Student: What surface of the target does this antibody Fv cover?

Tutor: A helical patch, the strand beside it and nearby loops on an ATP-binding protein from Chloroflexota. The structures and all effects on binding are computed, not measured.

Student: These are the sequences.

Target: MSVNDRLVIDSRTEEIVRARDWLAEQAIRAKFSRETVGDLKLALTEAVSNVVCHSYDSEPGHQIILSLSVDDEALILTIRDFGRPFDVSLYQPPDLNKLHEGGYGVFLIHSLMDQVDYDTSSGAGATLTLVKRRSKNPSIGQVGEHT

Starting binder: VH: QVQLQQSGPGLVKPSGTLSLTCAVSGASARSLYVDSWVRQSPGRGLEWIGGIYFGRSINYSPSLKSRVTMSVDQPKNQFSLHLTSVTAADTAVYYCARREAKNQYWGQGTLVTVSS VL: DIQLTQSPSSLSVSVGDRVTITCRASQAIFILLAWYQQKPGKAPKLLLYAASRLKSGVPSRFSGSGSGTDFTLTISSLQPEDFATYYCQHSGFQQFFGGGTKVEIK

The two are predicted to dock like this:
Amino acid sequence: MSVNDRLVIDSRTEEIVRARDWLAEQAIRAKFSRETVGDLKLALTEAVSNVVCHSYDSEPGHQIILSLSVDDEALILTIRDFGRPFDVSLYQPPDLNKLHEGGYGVFLIHSLMDQVDYDTSSGAGATLTLVKRRSKNPSIGQVGEHT
Amino acid sequence: QVQLQQSGPGLVKPSGTLSLTCAVSGASARSLYVDSWVRQSPGRGLEWIGGIYFGRSINYSPSLKSRVTMSVDQPKNQFSLHLTSVTAADTAVYYCARREAKNQYWGQGTLVTVSS
Amino acid sequence: DIQLTQSPSSLSVSVGDRVTITCRASQAIFILLAWYQQKPGKAPKLLLYAASRLKSGVPSRFSGSGSGTDFTLTISSLQPEDFATYYCQHSGFQQFFGGGTKVEIK
């Protein structure tokens, strides 16, 4: 199943519900399992929360552009912002209060997605790319060449 | 697929420096991962020494922080452990590891003995 | 610092038994907890991640639960190959292990 869709939201935490529901609906229509839909919702929530709180300093009125591409191999979600880039290389050892307040995001996203890319090369904000591959079925040998 | 190959001496004199290197092969260039060192003393559990997060940020176990240094050699796709001022208490099997999203890969393990 | 306390430290059990192992974090860690199995002379093997997510290829008799501070690994019907030591681990910026639980034949 092939899906391409886009959602633009405002830089407010209230918009996370709308983004999460949009993603869940698309992933369900694309036949991802309940577990995978759950993982996608959690990863998106953490990613958008990081953009609102850290890239835009909780200032409303900024754009967050969510793009979704789904095919028979994977779901690819991008989160585009125009704020201050988060630099993972400057990440300091966690203050547990800050980790509790949203520091989970990078570790949770890493734990739930198959691949994560963070690109600041555009010179204006950042693009976070999340990849979730479809389950590899052990019966991929469905091409029975032998009788 | 992803393979981790450890190298370094298995015998270190007291007060010396334990040095190990982990070479990574077969990894996807696009993966976000966590590289780490873990040790296990005879008859004891697993002890996390430190991690290199997402290819950049390093955090050390507080109990070892004063004696440990970790580093990355990106051209060689390697990461290393240095533990200074070793004593017999540092005798252990040392593992390097890489955690990708849903997979954990381990080096073969190196028994390091601290003895005269 | 996050400390993980596993209990019990050892179990003496028979094939077919239900095994329950607990891990308590000193501070809330949400679902950022992994479970490992280790057999003598081998590196640990990842069983579960994110508290309850089963790694590909791990038998469904293994399950995990918990969020926050209290986590449980369950083996619904122990098999001969399940005699091993089990560890929990925090999957955050501090990756401390629990003390381990040795599951032995009765």

Numbering is sequential along each chain. Binder residues are marked VH or VL, and the rest are the target's.

The first round makes the replacements VH Val34→Ile, VL Phe30→Ile and VL Tyr49→Lys. The phenylalanine rests on Tyr104 and Leu108, while the valine grazes His110 and the tyrosine Ser111. Is this predicted to be a better binder?

Tutor: No, it is predicted to be far poorer, with no reliable pose. Losing the ring against that hydrophobic pair may matter, but the three effects cannot be separated.

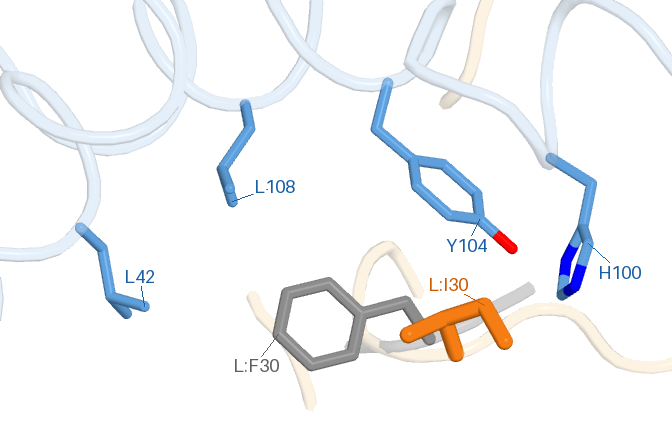
VL Phe30→Ile on the baseline pose near Tyr104 and Leu108, with the old side chain gray, the new one orange and target residues blue. Dashes in these pictures mark polar contacts in a single prediction; only those that persist from model to model count as bonds in the text.

Student: Next come VH Tyr53→Phe, VH Asn59→Asp and VL Phe93→Leu. Both aromatics touch Phe107, VL Phe93 also lies along Tyr91, Gln92 and Pro93, and the asparagine brushes Pro93. Is it worth synthesizing, going by predicted affinity?

Tutor: No, it is expected to bind much worse, and its placement is uncertain. Both aromatic contacts with Phe107 change at once, which could unsettle the patch.

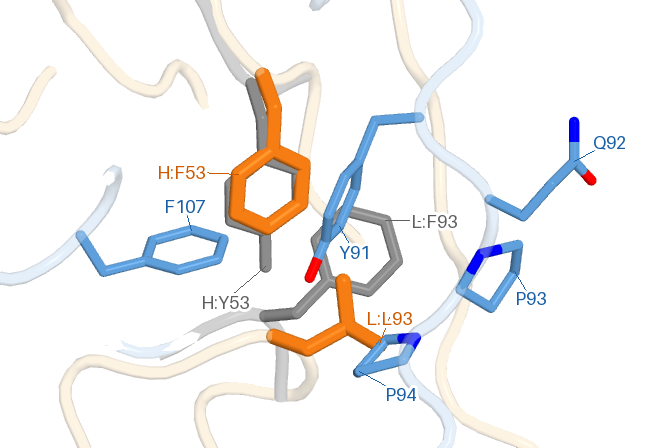
VL Phe93→Leu and VH Tyr53→Phe on the baseline pose, near Pro93 and Phe107.

Student: Take VH Arg30→Lys, VH Ser31→Ala and VL Ala28→Gly. The arginine skims Val116 and Asp117, the serine skims Gln115, and the alanine has no lasting contact. Is modelled binding worse?

Tutor: Yes, far worse in the prediction, which finds no trustworthy pose. Such faint contacts don't explain it.

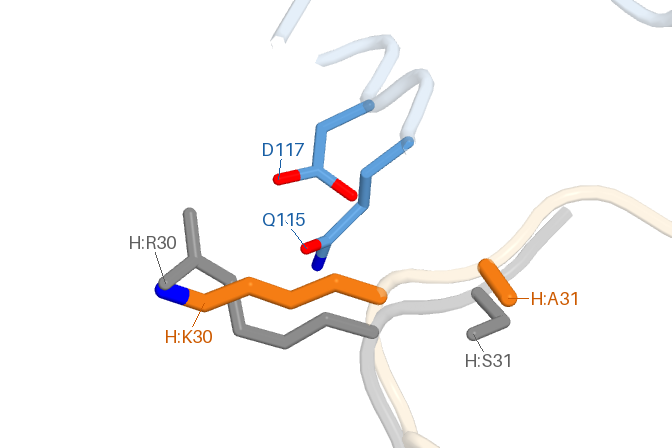
VH Arg30→Lys and VH Ser31→Ala on the baseline pose, near Gln115 and Asp117.

Student: Explain what VL Phe93→Ile does alone, at the position touching Tyr91, Gln92, Pro93 and Phe107.

Tutor: It severely impairs predicted binding and leaves no dependable pose. A flat ring probably spans the proline and its aromatic neighbors as a branched side chain cannot, which also fits the leucine result.

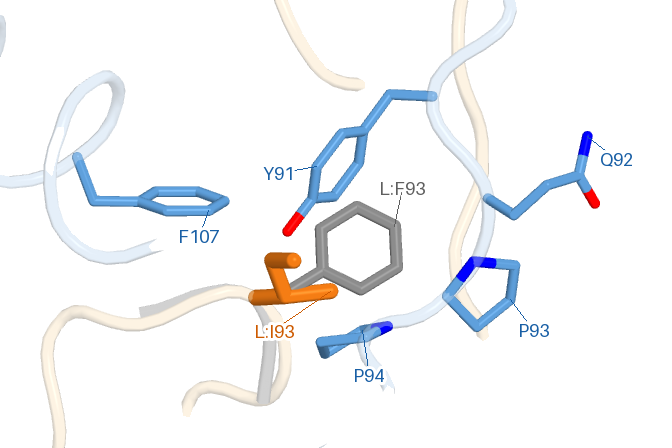
VL Phe93→Ile on the baseline pose, near Tyr91, Pro93 and Phe107.

Student: Evaluate VH Ser28→Arg. The serine makes no regular contact with the target.

Tutor: It is predicted to outperform the baseline, and takes its place. Arginine packs against Gln115 and hydrogen-bonds to it, so its length apparently brings the strand within reach.

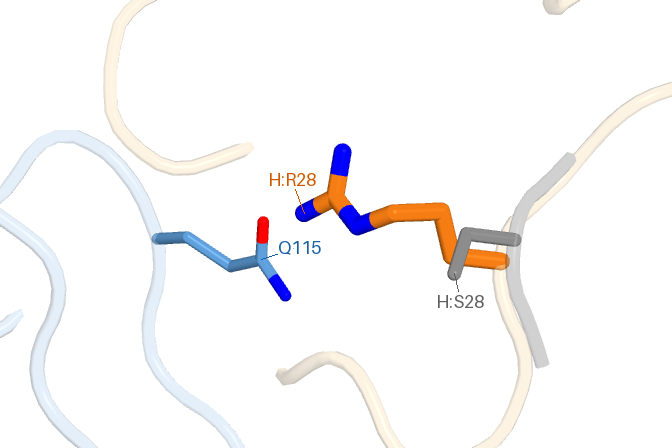
VH Ser28→Arg beside Gln115, with the old binder laid onto the new pose.

Student: VH Tyr33→Asp, VH Arg56→Tyr and VL Phe30→Gly: good idea or bad? The tyrosine grazes His110, the arginine now forms a salt bridge with Asp87, and the phenylalanine covers Leu42, Tyr104 and Leu108.

Tutor: Bad idea; modelled binding drops. The aspartate still grazes His110, but the new tyrosine and glycine hold nothing. Losing a charge pair and a hydrophobic contact plausibly outweighs gains elsewhere, such as VH Arg28 pairing with Asp117.

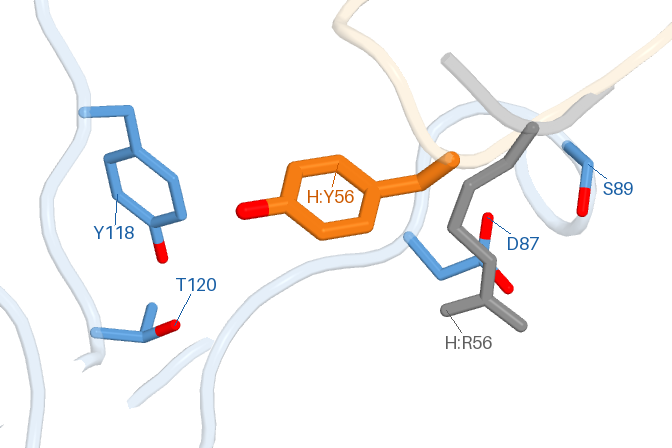
VH Arg56→Tyr near Asp87 and Ser89.

Student: Are VL Phe30→Leu, VL Ile31→Leu and VL Arg53→Ala expected to make a better binder? The first two share Leu108, and the arginine forms salt bridges with Glu35 and Asp39.

Tutor: No, a much poorer one by prediction, with no settled pose. Alanine cannot pair with those acids, and the leucines may fit Leu108 differently; either could be responsible.

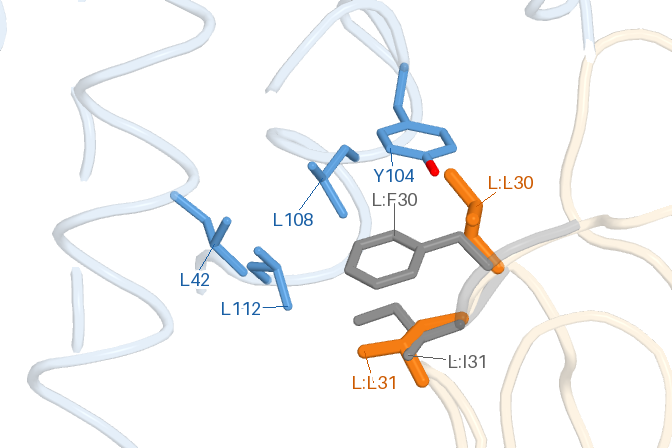
VL Phe30→Leu and VL Ile31→Leu on the baseline pose, near Tyr104 and Leu108.

Student: Is a variant with VH Ala29→Ile, VH Arg30→Asn and VH Lys102→Pro worth making? The alanine brushes Asp117. The arginine bonds backbone to backbone with Tyr118 and pairs with Asp119. The lysine hydrogen-bonds to the Leu112 and Met113 backbone and pairs with Asp114, near the like-charged Lys132.

Tutor: Probably not; predicted binding looks unchanged, so the baseline stays. Isoleucine still brushes Asp117, asparagine keeps the Tyr118 backbone bond, and proline rests on Asp114. Both salt bridges go, perhaps offset by relief from Lys132 and by VH Arg28 pairing with Asp117.

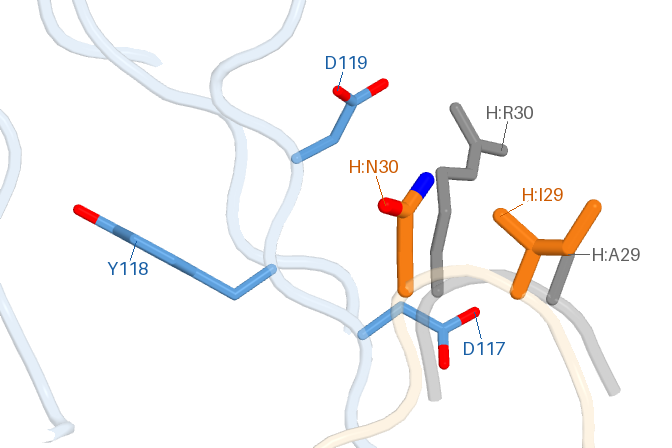
VH Arg30→Asn and VH Ala29→Ile along Asp117, Tyr118 and Asp119.

Student: Consider VH Val34→Tyr, VH Ala101→Gly and VL Lys55→Gln. Only the alanine has steady contacts, with Asp114 and Gln115. Is computed binding worse?

Tutor: No, it is predicted to be better, and this variant becomes the baseline. Tyrosine reaches Phe107, while glycine and glutamine touch the target only lightly. VH Lys102 gains backbone bonds with His110 and Met113, and VH Arg28 pairs with Asp117. Glycine may let the loop settle closer, though no replacement can be credited alone.

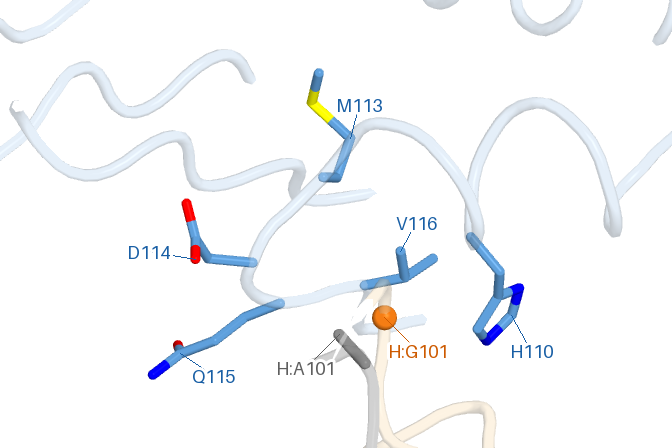
VH Ala101→Gly near His110, Met113 and Asp114.

Student: What does VH Arg28→Ser do? The arginine lies against Gln115 and forms that Asp117 salt bridge.

Tutor: It weakens computed binding. Serine loses both contacts, supporting the inference that a long, positive side chain suits this spot.

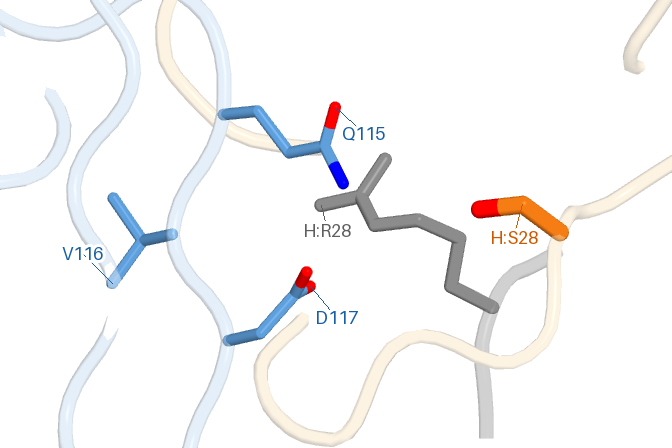
VH Arg28→Ser near Gln115 and Asp117.

Student: Evaluate VH Gly101→Ile, VH Lys102→Asn and VH Asn103→His. The glycine lies lightly against His110, Met113, Asp114 and Val116. The lysine has its two backbone bonds and the Asp114 salt bridge, and the asparagine grazes Asp114.

Tutor: It is expected to underperform the baseline by a wide margin, and no credible pose emerges. Isoleucine could crowd this close-fitting loop, but its neighbors change too.

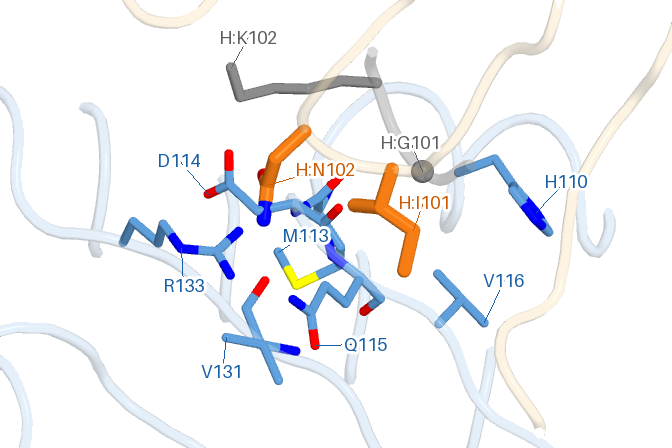
VH Lys102→Asn and VH Gly101→Ile on the baseline pose, near His110, Met113 and Asp114.

Student: And VH Lys102→Asn alone, given the lysine's hold on His110, Ser111, Met113 and Asp114: good idea or bad?

Tutor: Bad idea; predicted binding falls sharply. The pose shifts, asparagine keeps no stable contact, and VH Phe54 leaves Val106. The lysine seems to steady this baseline, although the earlier proline variant manages without it.

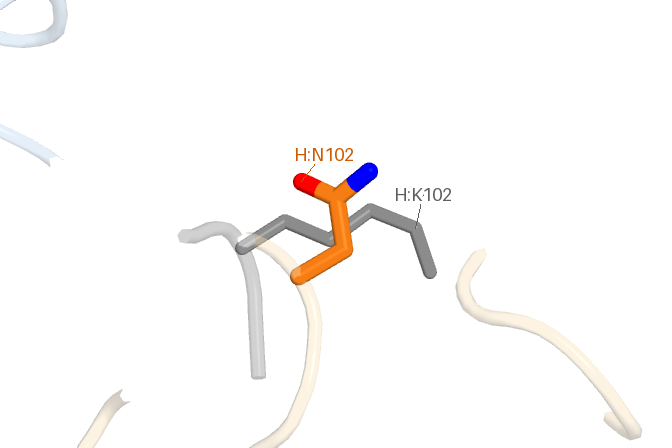
VH Lys102→Asn with the old binder laid onto the new pose and no target residue near enough to draw.

Student: Are VH Tyr53→Glu, VH Asn103→Arg and VL Ala50→Phe predicted to give a better binder? The tyrosine sits against Phe107, the asparagine skims Asp114, and the alanine skims Ser111 and Leu112.

Tutor: No, it is modelled as far poorer, without a convincing pose. A charge beside Phe107 could be costly, as could a bulky ring so near the helix.

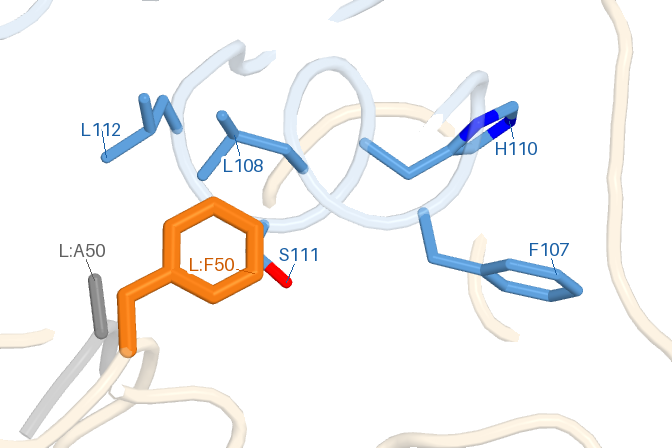
VL Ala50→Phe on the baseline pose, near Ser111 and Leu112.

Student: Is VH Arg30→Asn with VL Tyr49→Ser and VL Ser91→Phe worth synthesizing? The arginine holds Tyr118 and Asp119, the tyrosine now hydrogen-bonds to Lys132, and the serine grazes Phe107 and Ser111.

Tutor: Yes, likely worth it: predicted binding improves, making this the baseline. Asparagine keeps the Tyr118 backbone bond, the new serine bonds to the Ser111 backbone, and phenylalanine packs against Phe107 and His110. VH Lys102 loses its Asp114 salt bridge, while VH Asn103 bonds to that residue's backbone. Fuller coverage of the helix may explain the gain, but no replacement is isolated.

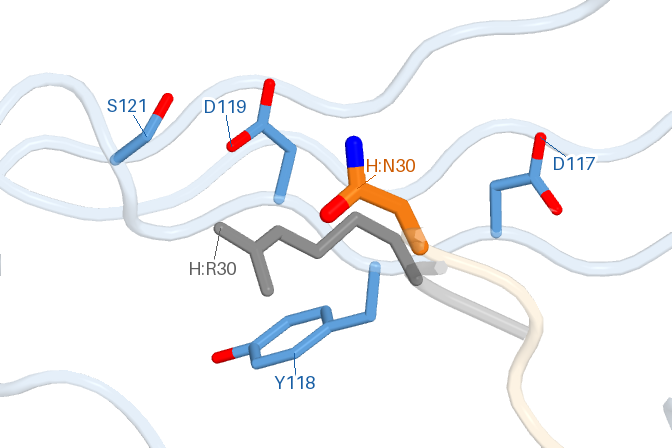
VH Arg30→Asn beside Tyr118 and Asp119.

Student: Now VH Arg56→Ile, VL Ser49→Glu and VL Gly92→Asp. The arginine pairs with Asp87 and touches Ser89, the serine bonds to Ser111, and the glycine brushes Phe107. Is predicted binding worse?

Tutor: Yes, it is expected to be worse. Isoleucine keeps Ser89 but loses the salt bridge, glutamate loses the hydrogen bond, and aspartate presses a charge against Phe107, which VL Leu32 leaves. Any of these could contribute.

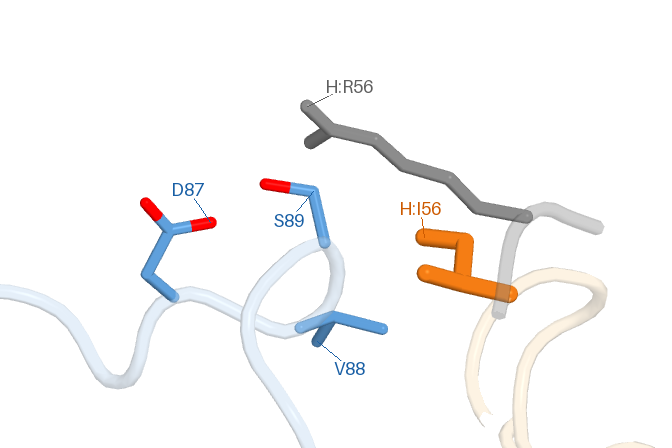
VH Arg56→Ile near Asp87 and Ser89.

Student: Explain what VH Lys102→Asn does on this baseline. The lysine has backbone bonds with His110 and Met113, packs along Ser111 to Met113, and sits near Lys132.

Tutor: It leaves predicted binding about unchanged, so lysine stays. Asparagine keeps both backbone bonds. Perhaps the newer helix contacts now steady the pose, so the same replacement costs much less.

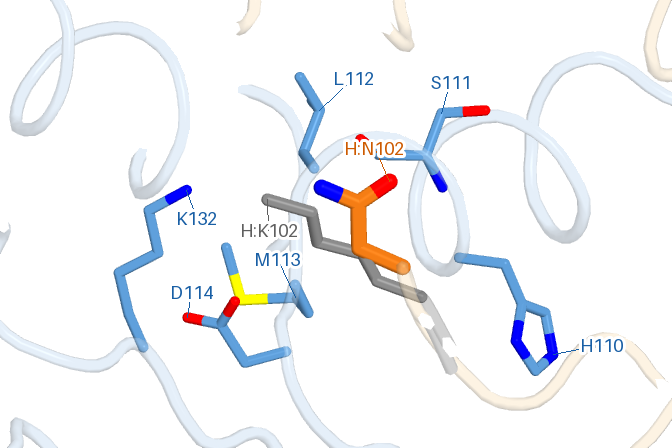
VH Lys102→Asn near His110, Met113 and Lys132.

Student: Which design is best overall?

Tutor: The current baseline, predicted to bind far better than the start, with a confidently modelled interface. It carries VH Ser28→Arg, Arg30→Asn, Val34→Tyr and Ala101→Gly, plus VL Tyr49→Ser, Lys55→Gln and Ser91→Phe.

Final binder: VH: QVQLQQSGPGLVKPSGTLSLTCAVSGARANSLYYDSWVRQSPGRGLEWIGGIYFGRSINYSPSLKSRVTMSVDQPKNQFSLHLTSVTAADTAVYYCARREGKNQYWGQGTLVTVSS VL: DIQLTQSPSSLSVSVGDRVTITCRASQAIFILLAWYQQKPGKAPKLLLSAASRLQSGVPSRFSGSGSGTDFTLTISSLQPEDFATYYCQHFGFQQFFGGGTKVEIK

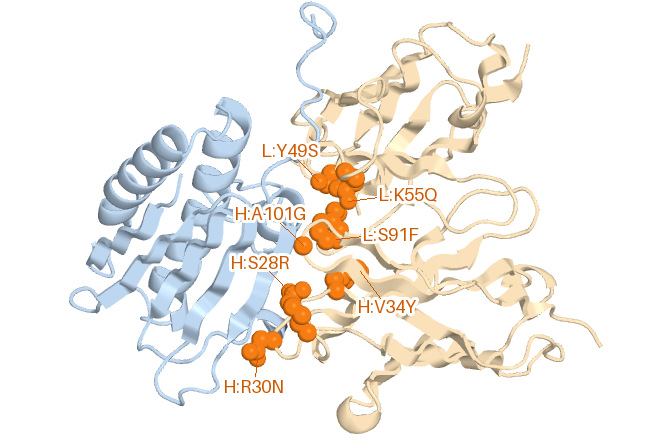
The whole final complex, with the target pale blue, the binder pale orange and side chains that differ from the start as orange spheres.

Student: What does this target want from a binder?

Tutor: The predictions favor aromatic and hydrophobic cover around the helix: VH Tyr53 and VL Phe91 on Phe107, VH Phe54 on Val88 and Val106, VL Phe30, Ile31 and Leu32 around Leu108, and VL Phe93 on Pro93. They favor arginines facing the surrounding acids: VH Arg28 at Asp117, VH Arg56 at Asp87 and VL Arg53 at Asp39. Backbone bonds from VH Asn30, Leu32 and Lys102 secure the strand and helix end, with small residues at VH 101 and VL 49 fitting alongside.

Single replacements support VH Arg28 and VL Phe93 most directly, while the need for VH Lys102 depends on its surroundings. The rest is inferred from contacts and grouped replacements. The predictions argue against trading the VL 30 and VL 93 rings for aliphatic side chains, removing those arginines, placing acids against Phe107, or adding bulk at VH 101 and VL 50.